# An antibody Fv against a Vibrio OmpA family protein

The starting design is an antibody Fv whose VH and VL loops sit against a mostly loop-built surface of an OmpA family protein from Vibrio. All structures and binding outcomes here are computed predictions, and none was measured in an experiment.

Target: MKKYLLSMMFIAMPAIGALEKSGTTQVDSVLSYSVFGSGDLTFNIKDRLGKCEGGFWFNKNDPGYEANISTLLSAFHANAKVNVQGHSEQRWAGSHSNYCHLYLIRLVK

Starting design: VH: QVQLQQSGDDLVKPGASVKLSCKASGYTFTDSFMDWIKQRPGQGLEWIGRIDPYNGITYYNEIFKGKATLTVDISSSTAYIQLSSLSSEDSAVYFCARTPKSPDLEIYWGQGTSVTVSS VL: DIQMTQSPASLSASVGETVTITCRTSGDINKVLAWYQQKQGKSPQLLVYNADKLADGVPSRFSGSGSVTQYTLKISSLQPEDFGNYYCQHLYLVPFTFGGGTKVEIK

The two are predicted to dock like this:
Amino acid sequence: MKKYLLSMMFIAMPAIGALEKSGTTQVDSVLSYSVFGSGDLTFNIKDRLGKCEGGFWFNKNDPGYEANISTLLSAFHANAKVNVQGHSEQRWAGSHSNYCHLYLIRLVK
Amino acid sequence: QVQLQQSGDDLVKPGASVKLSCKASGYTFTDSFMDWIKQRPGQGLEWIGRIDPYNGITYYNEIFKGKATLTVDISSSTAYIQLSSLSSEDSAVYFCARTPKSPDLEIYWGQGTSVTVSS
Amino acid sequence: DIQMTQSPASLSASVGETVTITCRTSGDINKVLAWYQQKQGKSPQLLVYNADKLADGVPSRFSGSGSVTQYTLKISSLQPEDFGNYYCQHLYLVPFTFGGGTKVEIK
Repeated sequence: MKKYLLSMMFIAMPAIGALEKSGTTQVDSVLSYSVFGSGDLTFNIKDRLGKCEGGFWFNKNDPGYEANISTLLSAFHANAKVNVQGHSEQRWAGSHSNYCHLYLIRLVK
Repeated sequence: QVQLQQSGDDLVKPGASVKLSCKASGYTFTDSFMDWIKQRPGQGLEWIGRIDPYNGITYYNEIFKGKATLTVDISSSTAYIQLSSLSSEDSAVYFCARTPKSPDLEIYWGQGTSVTVSS
Repeated sequence: DIQMTQSPASLSASVGETVTITCRTSGDINKVLAWYQQKQGKSPQLLVYNADKLADGVPSRFSGSGSVTQYTLKISSLQPEDFGNYYCQHLYLVPFTFGGGTKVEIK
């Protein structure tokens, strides 16, 4: 019976990105690039998060791109209350300010 | 330590294209952006654009859209800029710069490649 | 696009003097600004990032300051190796534009 030394090959699991969560706030401004990147869009919130000080970004490589645009613009136009979450480890290429990659935007009443 | 080795200087004719390379070492190639910067003789610096080697997404200064094309080869840790339809205004030194995705790390520049467009 | 107005375009100074270079921006860049030194025939080298953070290996006689739309690079006790060109660049929102440069010459 051959004893194999099982070298546990440490498979580096992808780190779960830091998820930053807002309280209830409002969208403050929206910036949409027509051709820059992959249709990159940014916005910020009135009660900014420290690790997302610049705001939030997303683009057409995100599966929710079109739905998030509709939700964001509805919130901005209506001055609605929102909750926003984004990942702080994926820096946006359009700024060296801290922008978080949008995970979700939630409309609340 | 970070090193960026750029391709050798080039003399090219008007209307031609040229492809310049920037080979990176000393860091994980996909963990940083790669920027390109133009400097004309006796003039200041112009940011051309950047590429994210992780996914190939490019971000161009509008004035270089259509002139410059940024690409990467991840397997060789090499970034490229292709300049098309060359004219005398394209005669410049072209720098690559590794721009970290982390705000705590520093920008490093390559040595530059001189492109001369002669009539 | 955010424009960078760098001044002076040139200055002459003696070794041991303190010099100041200013960069004014057309919009608030939230301190997302870098300073570079470029010696003739060489690539730019990072001196300061985020307006006031000194890059590794840069002598402490270099310092950066400023906020909103006005930023300053100070070189205290100028040394012979400090003569050359200096540039600011914002990294706040694309495109990342540079100042026009300042040539620092020996008097």

Numbering is sequential along each chain, not by an antibody scheme. The target loop from R91 to S97 lies between the chains, with VH F33 and R50 meeting A93 and VL CDR-L3 running alongside W92 to S97. VH I57 and Y59 reach a second target loop around F36 and G37. Each trial is compared with the baseline, the best design so far, which begins as this one.

## The CDRs around target A93 and H96

What happens with VH I57V, VH K101Y and VL L91F together? The design ranks worse. Previously VH I57 lay against target G37, VH K101 grazed R91, and VL L91 held H96. The variant cannot be placed reliably, so its contacts offer no explanation.

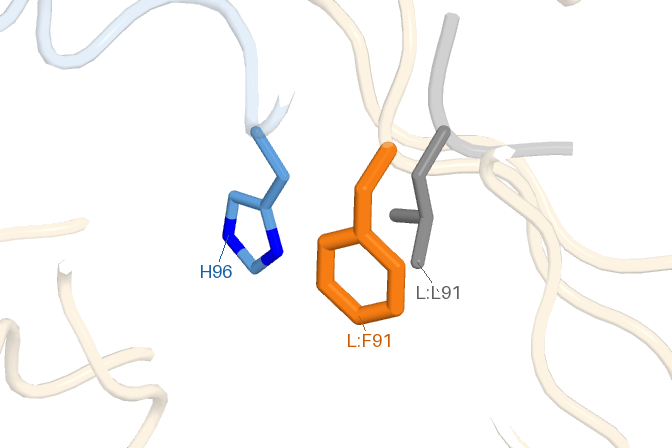
VL L91F beside target H96, with the old side chain gray, the new one orange and the target blue. Each close-up shows one of several predicted models, with close polar atoms joined by dashes; the discussion ignores those that don't recur across predictions.

How do VH F33Y in CDR-H1 and T99N in CDR-H3 fare? Predicted binding is stronger, and both enter the baseline. The tyrosine keeps the ring against target A93 and adds a hydrogen bond to its backbone, while the asparagine rests on H96, which threonine only brushed. Either could help, and together they come out ahead despite a lost bond from VH P100 to target R91.

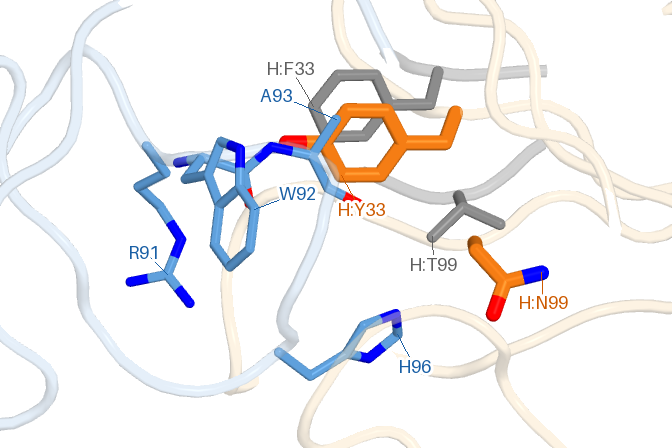
VH F33Y and T99N with target R91, W92, A93 and H96.

What about VL Y92N and V94M in CDR-L3? This pair ranks worse. Both positions keep their backbone hydrogen bonds, but the asparagine gives up the ring's contact with target S97, and the methionine no longer nestles against target Y33. VH Y59 also loses target D40. Poorer side-chain fit is a plausible cause.

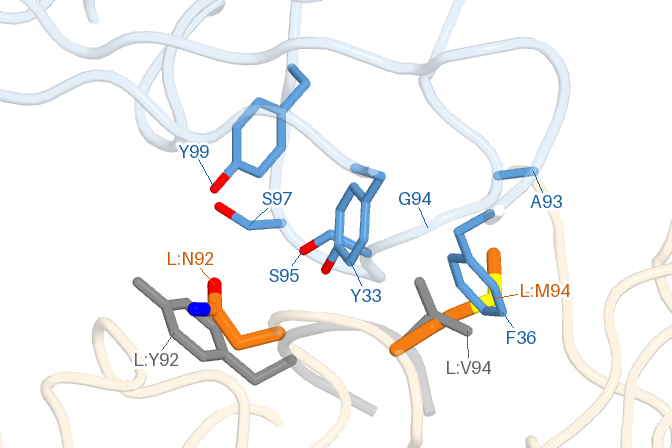
VL Y92N and V94M near target Y33, F36, G94 and S97.

## CDR-H2 and CDR-L3

How does the design respond to VH R50N, VH Y59N and VL L93I? It ranks far worse. In the baseline, VH R50 hydrogen-bonds to target A93 and H96, VH Y59 spans F36, G37, D40 and A93, and VL L93 leans on L31 and W92. No dependable pose emerges, though the short asparagines probably cannot cover the same ground.

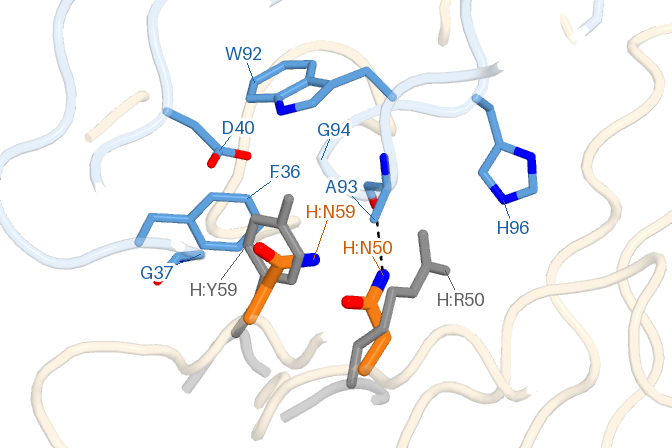
VH R50N and Y59N near target F36, D40, A93 and H96.

What does VH G56A do in CDR-H2? The ranking is about the same, and the baseline keeps glycine. Neither residue makes lasting contact with the target, so the added methyl seems to have nothing to act on.

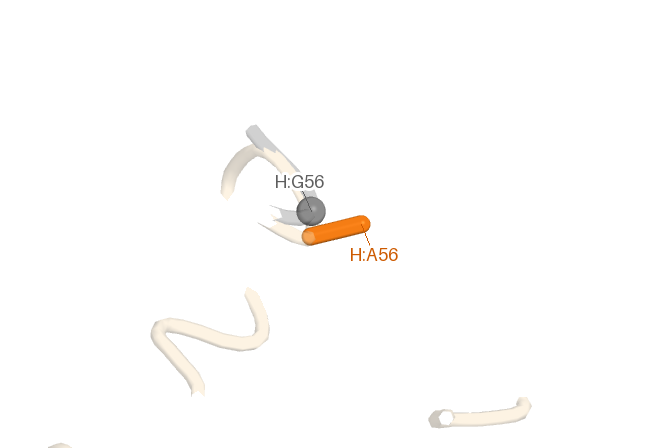
VH G56A, with no target residue near enough to draw.

What follows from VH N55Y with VL P95R? Predicted binding weakens. The tyrosine reaches target N61, and CDR-H3 gains a bond to E89, but the arginine abandons the proline's contact with F36. Removing a rigid proline may also unsettle CDR-L3, although this trial does not separate the replacements.

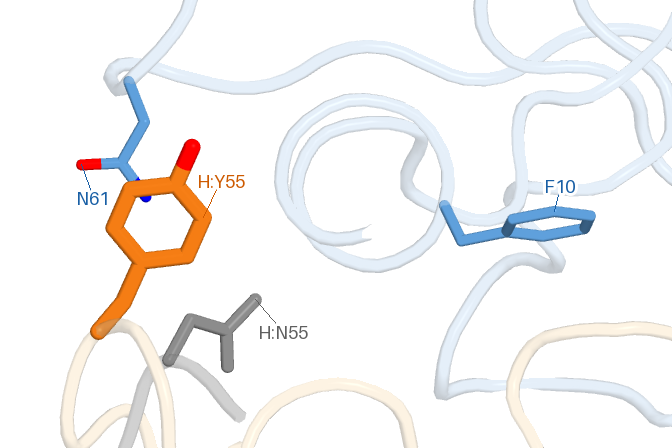
VH N55Y with target F10 and N61.

How do VL L91I and V94I compare with the baseline? They rank worse. Both isoleucines retain their predecessors' contacts, yet VH I57 loses target G37 and VH Y59 loses its snug fit with D40. Small changes of shape in CDR-L3 may shift how the whole Fv sits.

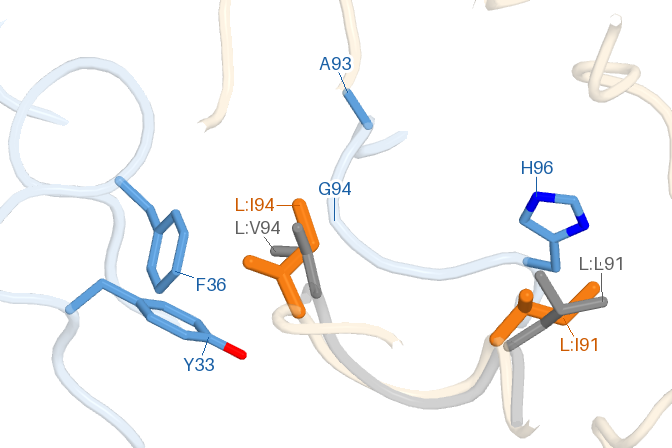
VL L91I and V94I near target Y33, F36, G94 and H96.

And VL L91Q, L93V and V94K in the same loop? The result ranks far worse. The original hydrophobic side chains met target H96, W92 and the Y33/F36 patch, respectively. Polar and charged groups may suit these surfaces poorly, but the variant's placement is too uncertain to tell.

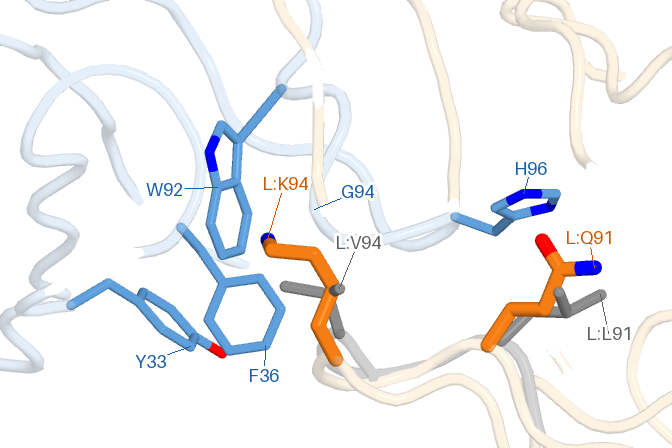
VL L91Q and V94K laid onto the earlier design's pose, near target Y33, F36 and H96.

## The side chains surrounding target H96

What comes of VH N99Y, T100 in place of P100, and P103S, all in CDR-H3? The design ranks better, and this set of N99Y, P100T and P103S is carried forward. The tyrosine takes over the contact with target H96, and VH Y33 and R50 now press against that histidine too. The threonine only skims H96, as the proline did, and the serine drops a faint contact with R91. Tighter enclosure of H96 may explain the gain, with the credit shared.

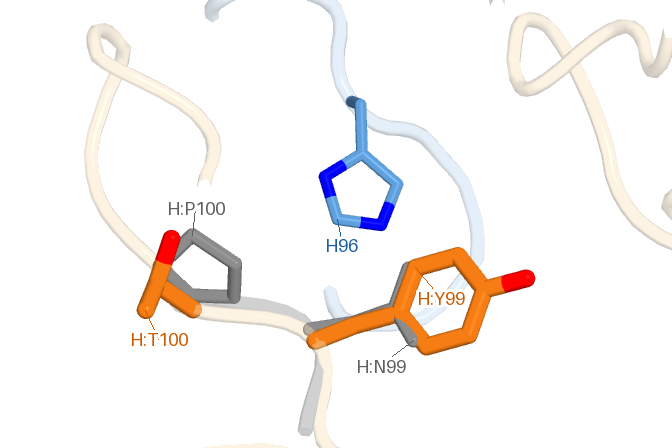
VH N99Y and P100T beside target H96.

How do VH Y33V, VL L91F and VL F96S perform? Predicted binding is much weaker. The valine still meets target A93 but misses H96, and the serine loses the phenylalanine's contacts with G94 and S95. VL F91 keeps the leucine's contacts. Removing aromatic rings from the center of the interface probably leaves the target loop poorly supported.

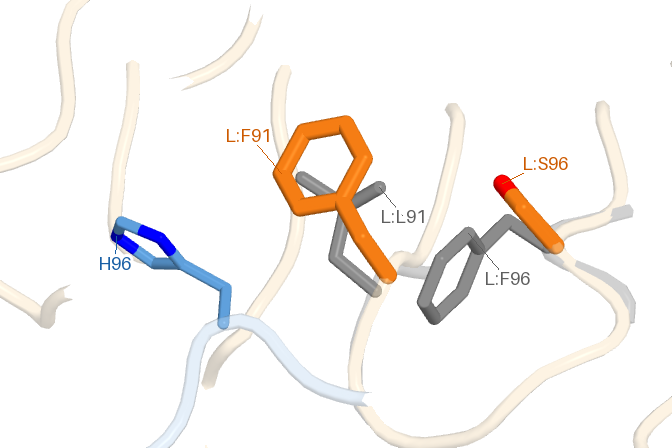
VL L91F and F96S near target H96, with the old binder laid onto the new pose.

What is the effect of VH Y99F alone? The ranking is essentially unchanged, and tyrosine stays. Phenylalanine also lies against target H96, suggesting that the hydroxyl contributes little.

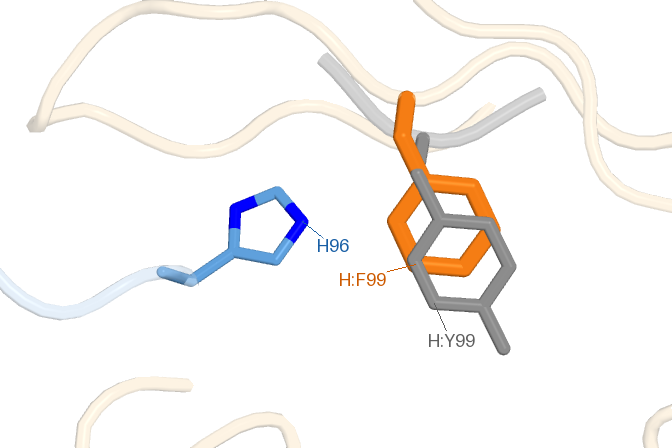
VH Y99F beside target H96.

Where do VH R50Y and VL L91R leave the design? It ranks far worse. The tyrosine keeps the bond to the target A93 backbone and reaches F36, but loses H96. The new VL arginine hydrogen-bonds to H96 instead, while VH T58 and Y59 lose target G37. Supplying arginine from the other chain does not appear to reproduce the original arrangement.

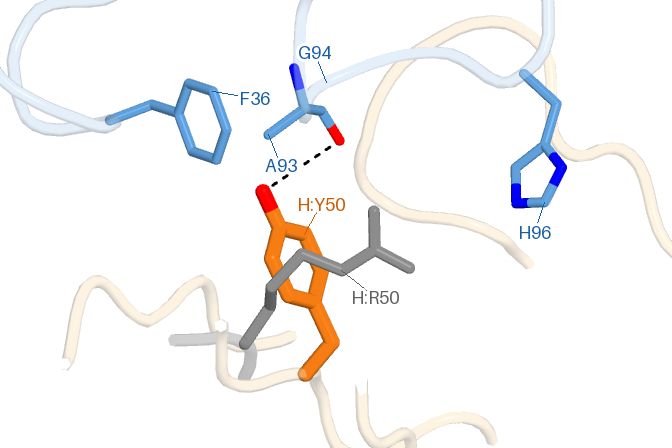
VH R50Y with target F36, A93, G94 and H96.

## Target loops around F36, N59 and S95

What does VL V94K do by itself? Predicted binding is far weaker. Lysine still touches target Y33 and keeps the backbone bond with G94, but loses the close fit against F36 and G94 and the bond to Y33. Neighboring VL P95 also leaves F36. A long, charged side chain seems ill suited to this aromatic patch.

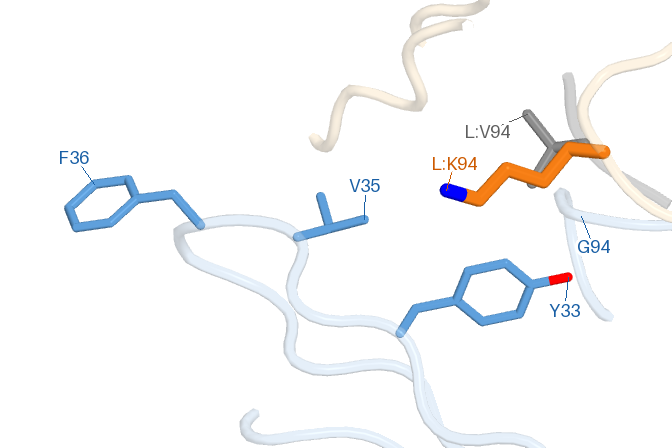
VL V94K with target Y33, V35, F36 and G94.

How does VH I57D fare in CDR-H2? It ranks better and joins the baseline. Aspartate keeps the contact with target G37 and adds hydrogen bonds to S38, N59 and N61, which isoleucine's side chain cannot make. These apparently outweigh the like charge of nearby target D40 and some lost CDR-L3 contacts.

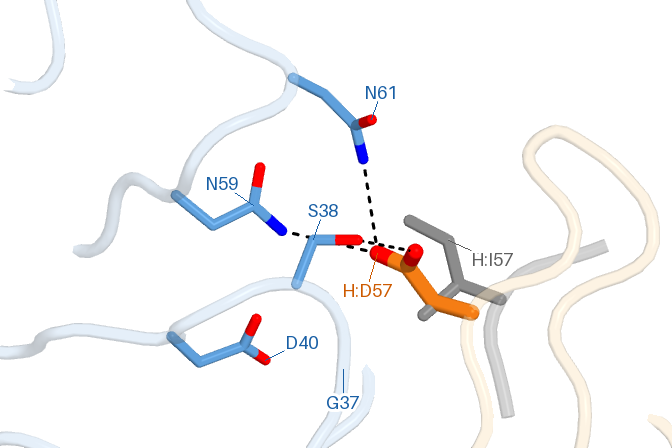
VH I57D among target G37, S38, D40, N59 and N61.

What happens with VH I107V, VL D52N and VL Y92F? Predicted binding strengthens, and all are kept. VH 107 in CDR-H3 and VL 52 in CDR-L2 have no persistent target contact before or after, and VL F92 preserves the backbone bond to target S95. The contacts do not explain the gain.

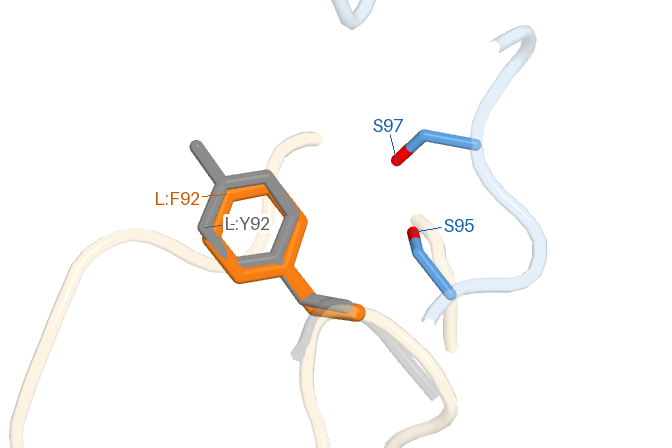
VL Y92F near target S95 and S97.

What about VH R50G, VH T100H and VL L93P? The design ranks far worse. Glycine removes the side chain that held target A93 and H96, histidine replaces a threonine that only grazed H96, and proline displaces the leucine against W92. Losing the arginine or distorting CDR-L3 could be responsible, but there is no trustworthy pose to judge from.

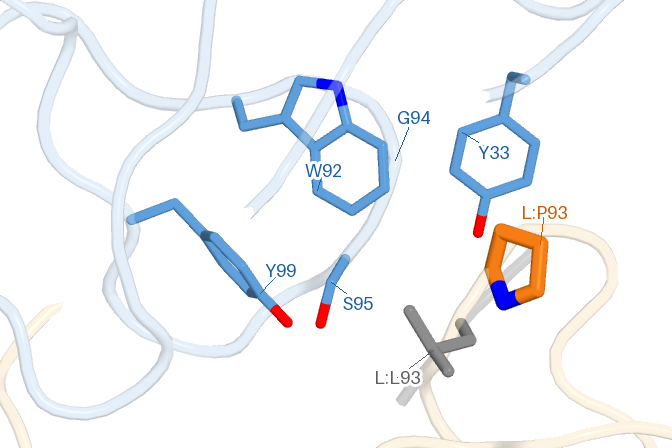
VL L93P near target Y33, W92, G94, S95 and Y99.

## What this target wants from a binder

The best design carries VH F33Y, I57D, T99Y, P100T, P103S and I107V, with VL D52N and Y92F. It ranks far better than the start, and its interface is predicted with confidence.

Final design: VH: QVQLQQSGDDLVKPGASVKLSCKASGYTFTDSYMDWIKQRPGQGLEWIGRIDPYNGDTYYNEIFKGKATLTVDISSSTAYIQLSSLSSEDSAVYFCARYTKSSDLEVYWGQGTSVTVSS VL: DIQMTQSPASLSASVGETVTITCRTSGDINKVLAWYQQKQGKSPQLLVYNANKLADGVPSRFSGSGSVTQYTLKISSLQPEDFGNYYCQHLFLVPFTFGGGTKVEIK

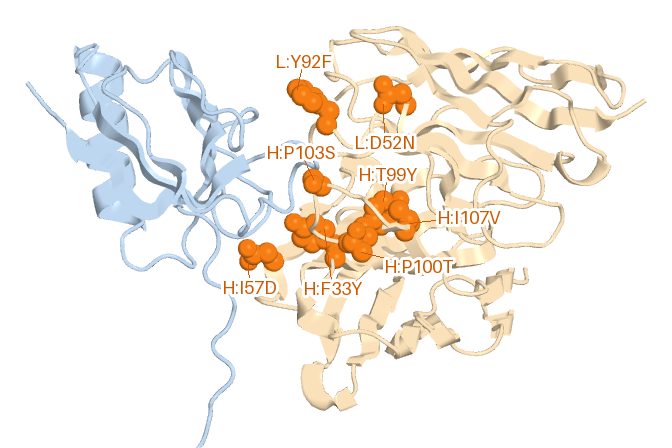
The final complex, target pale blue and binder pale orange, with side chains that differ from the start as orange spheres.

The predictions favor enclosing target H96 with VH Y33, VH R50, VL L91 and an aromatic ring at VH 99, where tyrosine and phenylalanine perform alike. Along the same target loop, they favor VL F96 against G94 and S95, VL L93 against W92, and intact backbone hydrogen bonds from CDR-L3.

At the neighboring loops, they favor compact, hydrophobic VL V94 beside target F36, the broad ring of VH Y59, and aspartate at VH 57 to bond with target S38, N59 and N61.

The clearest thing to avoid is lysine at VL 94. Every trial that replaces VH R50 or VL L91 also ranks lower, as do those that remove the rings at VH 33, VH 59 or VL 96. Those replacements always come with others, so their individual costs remain uncertain.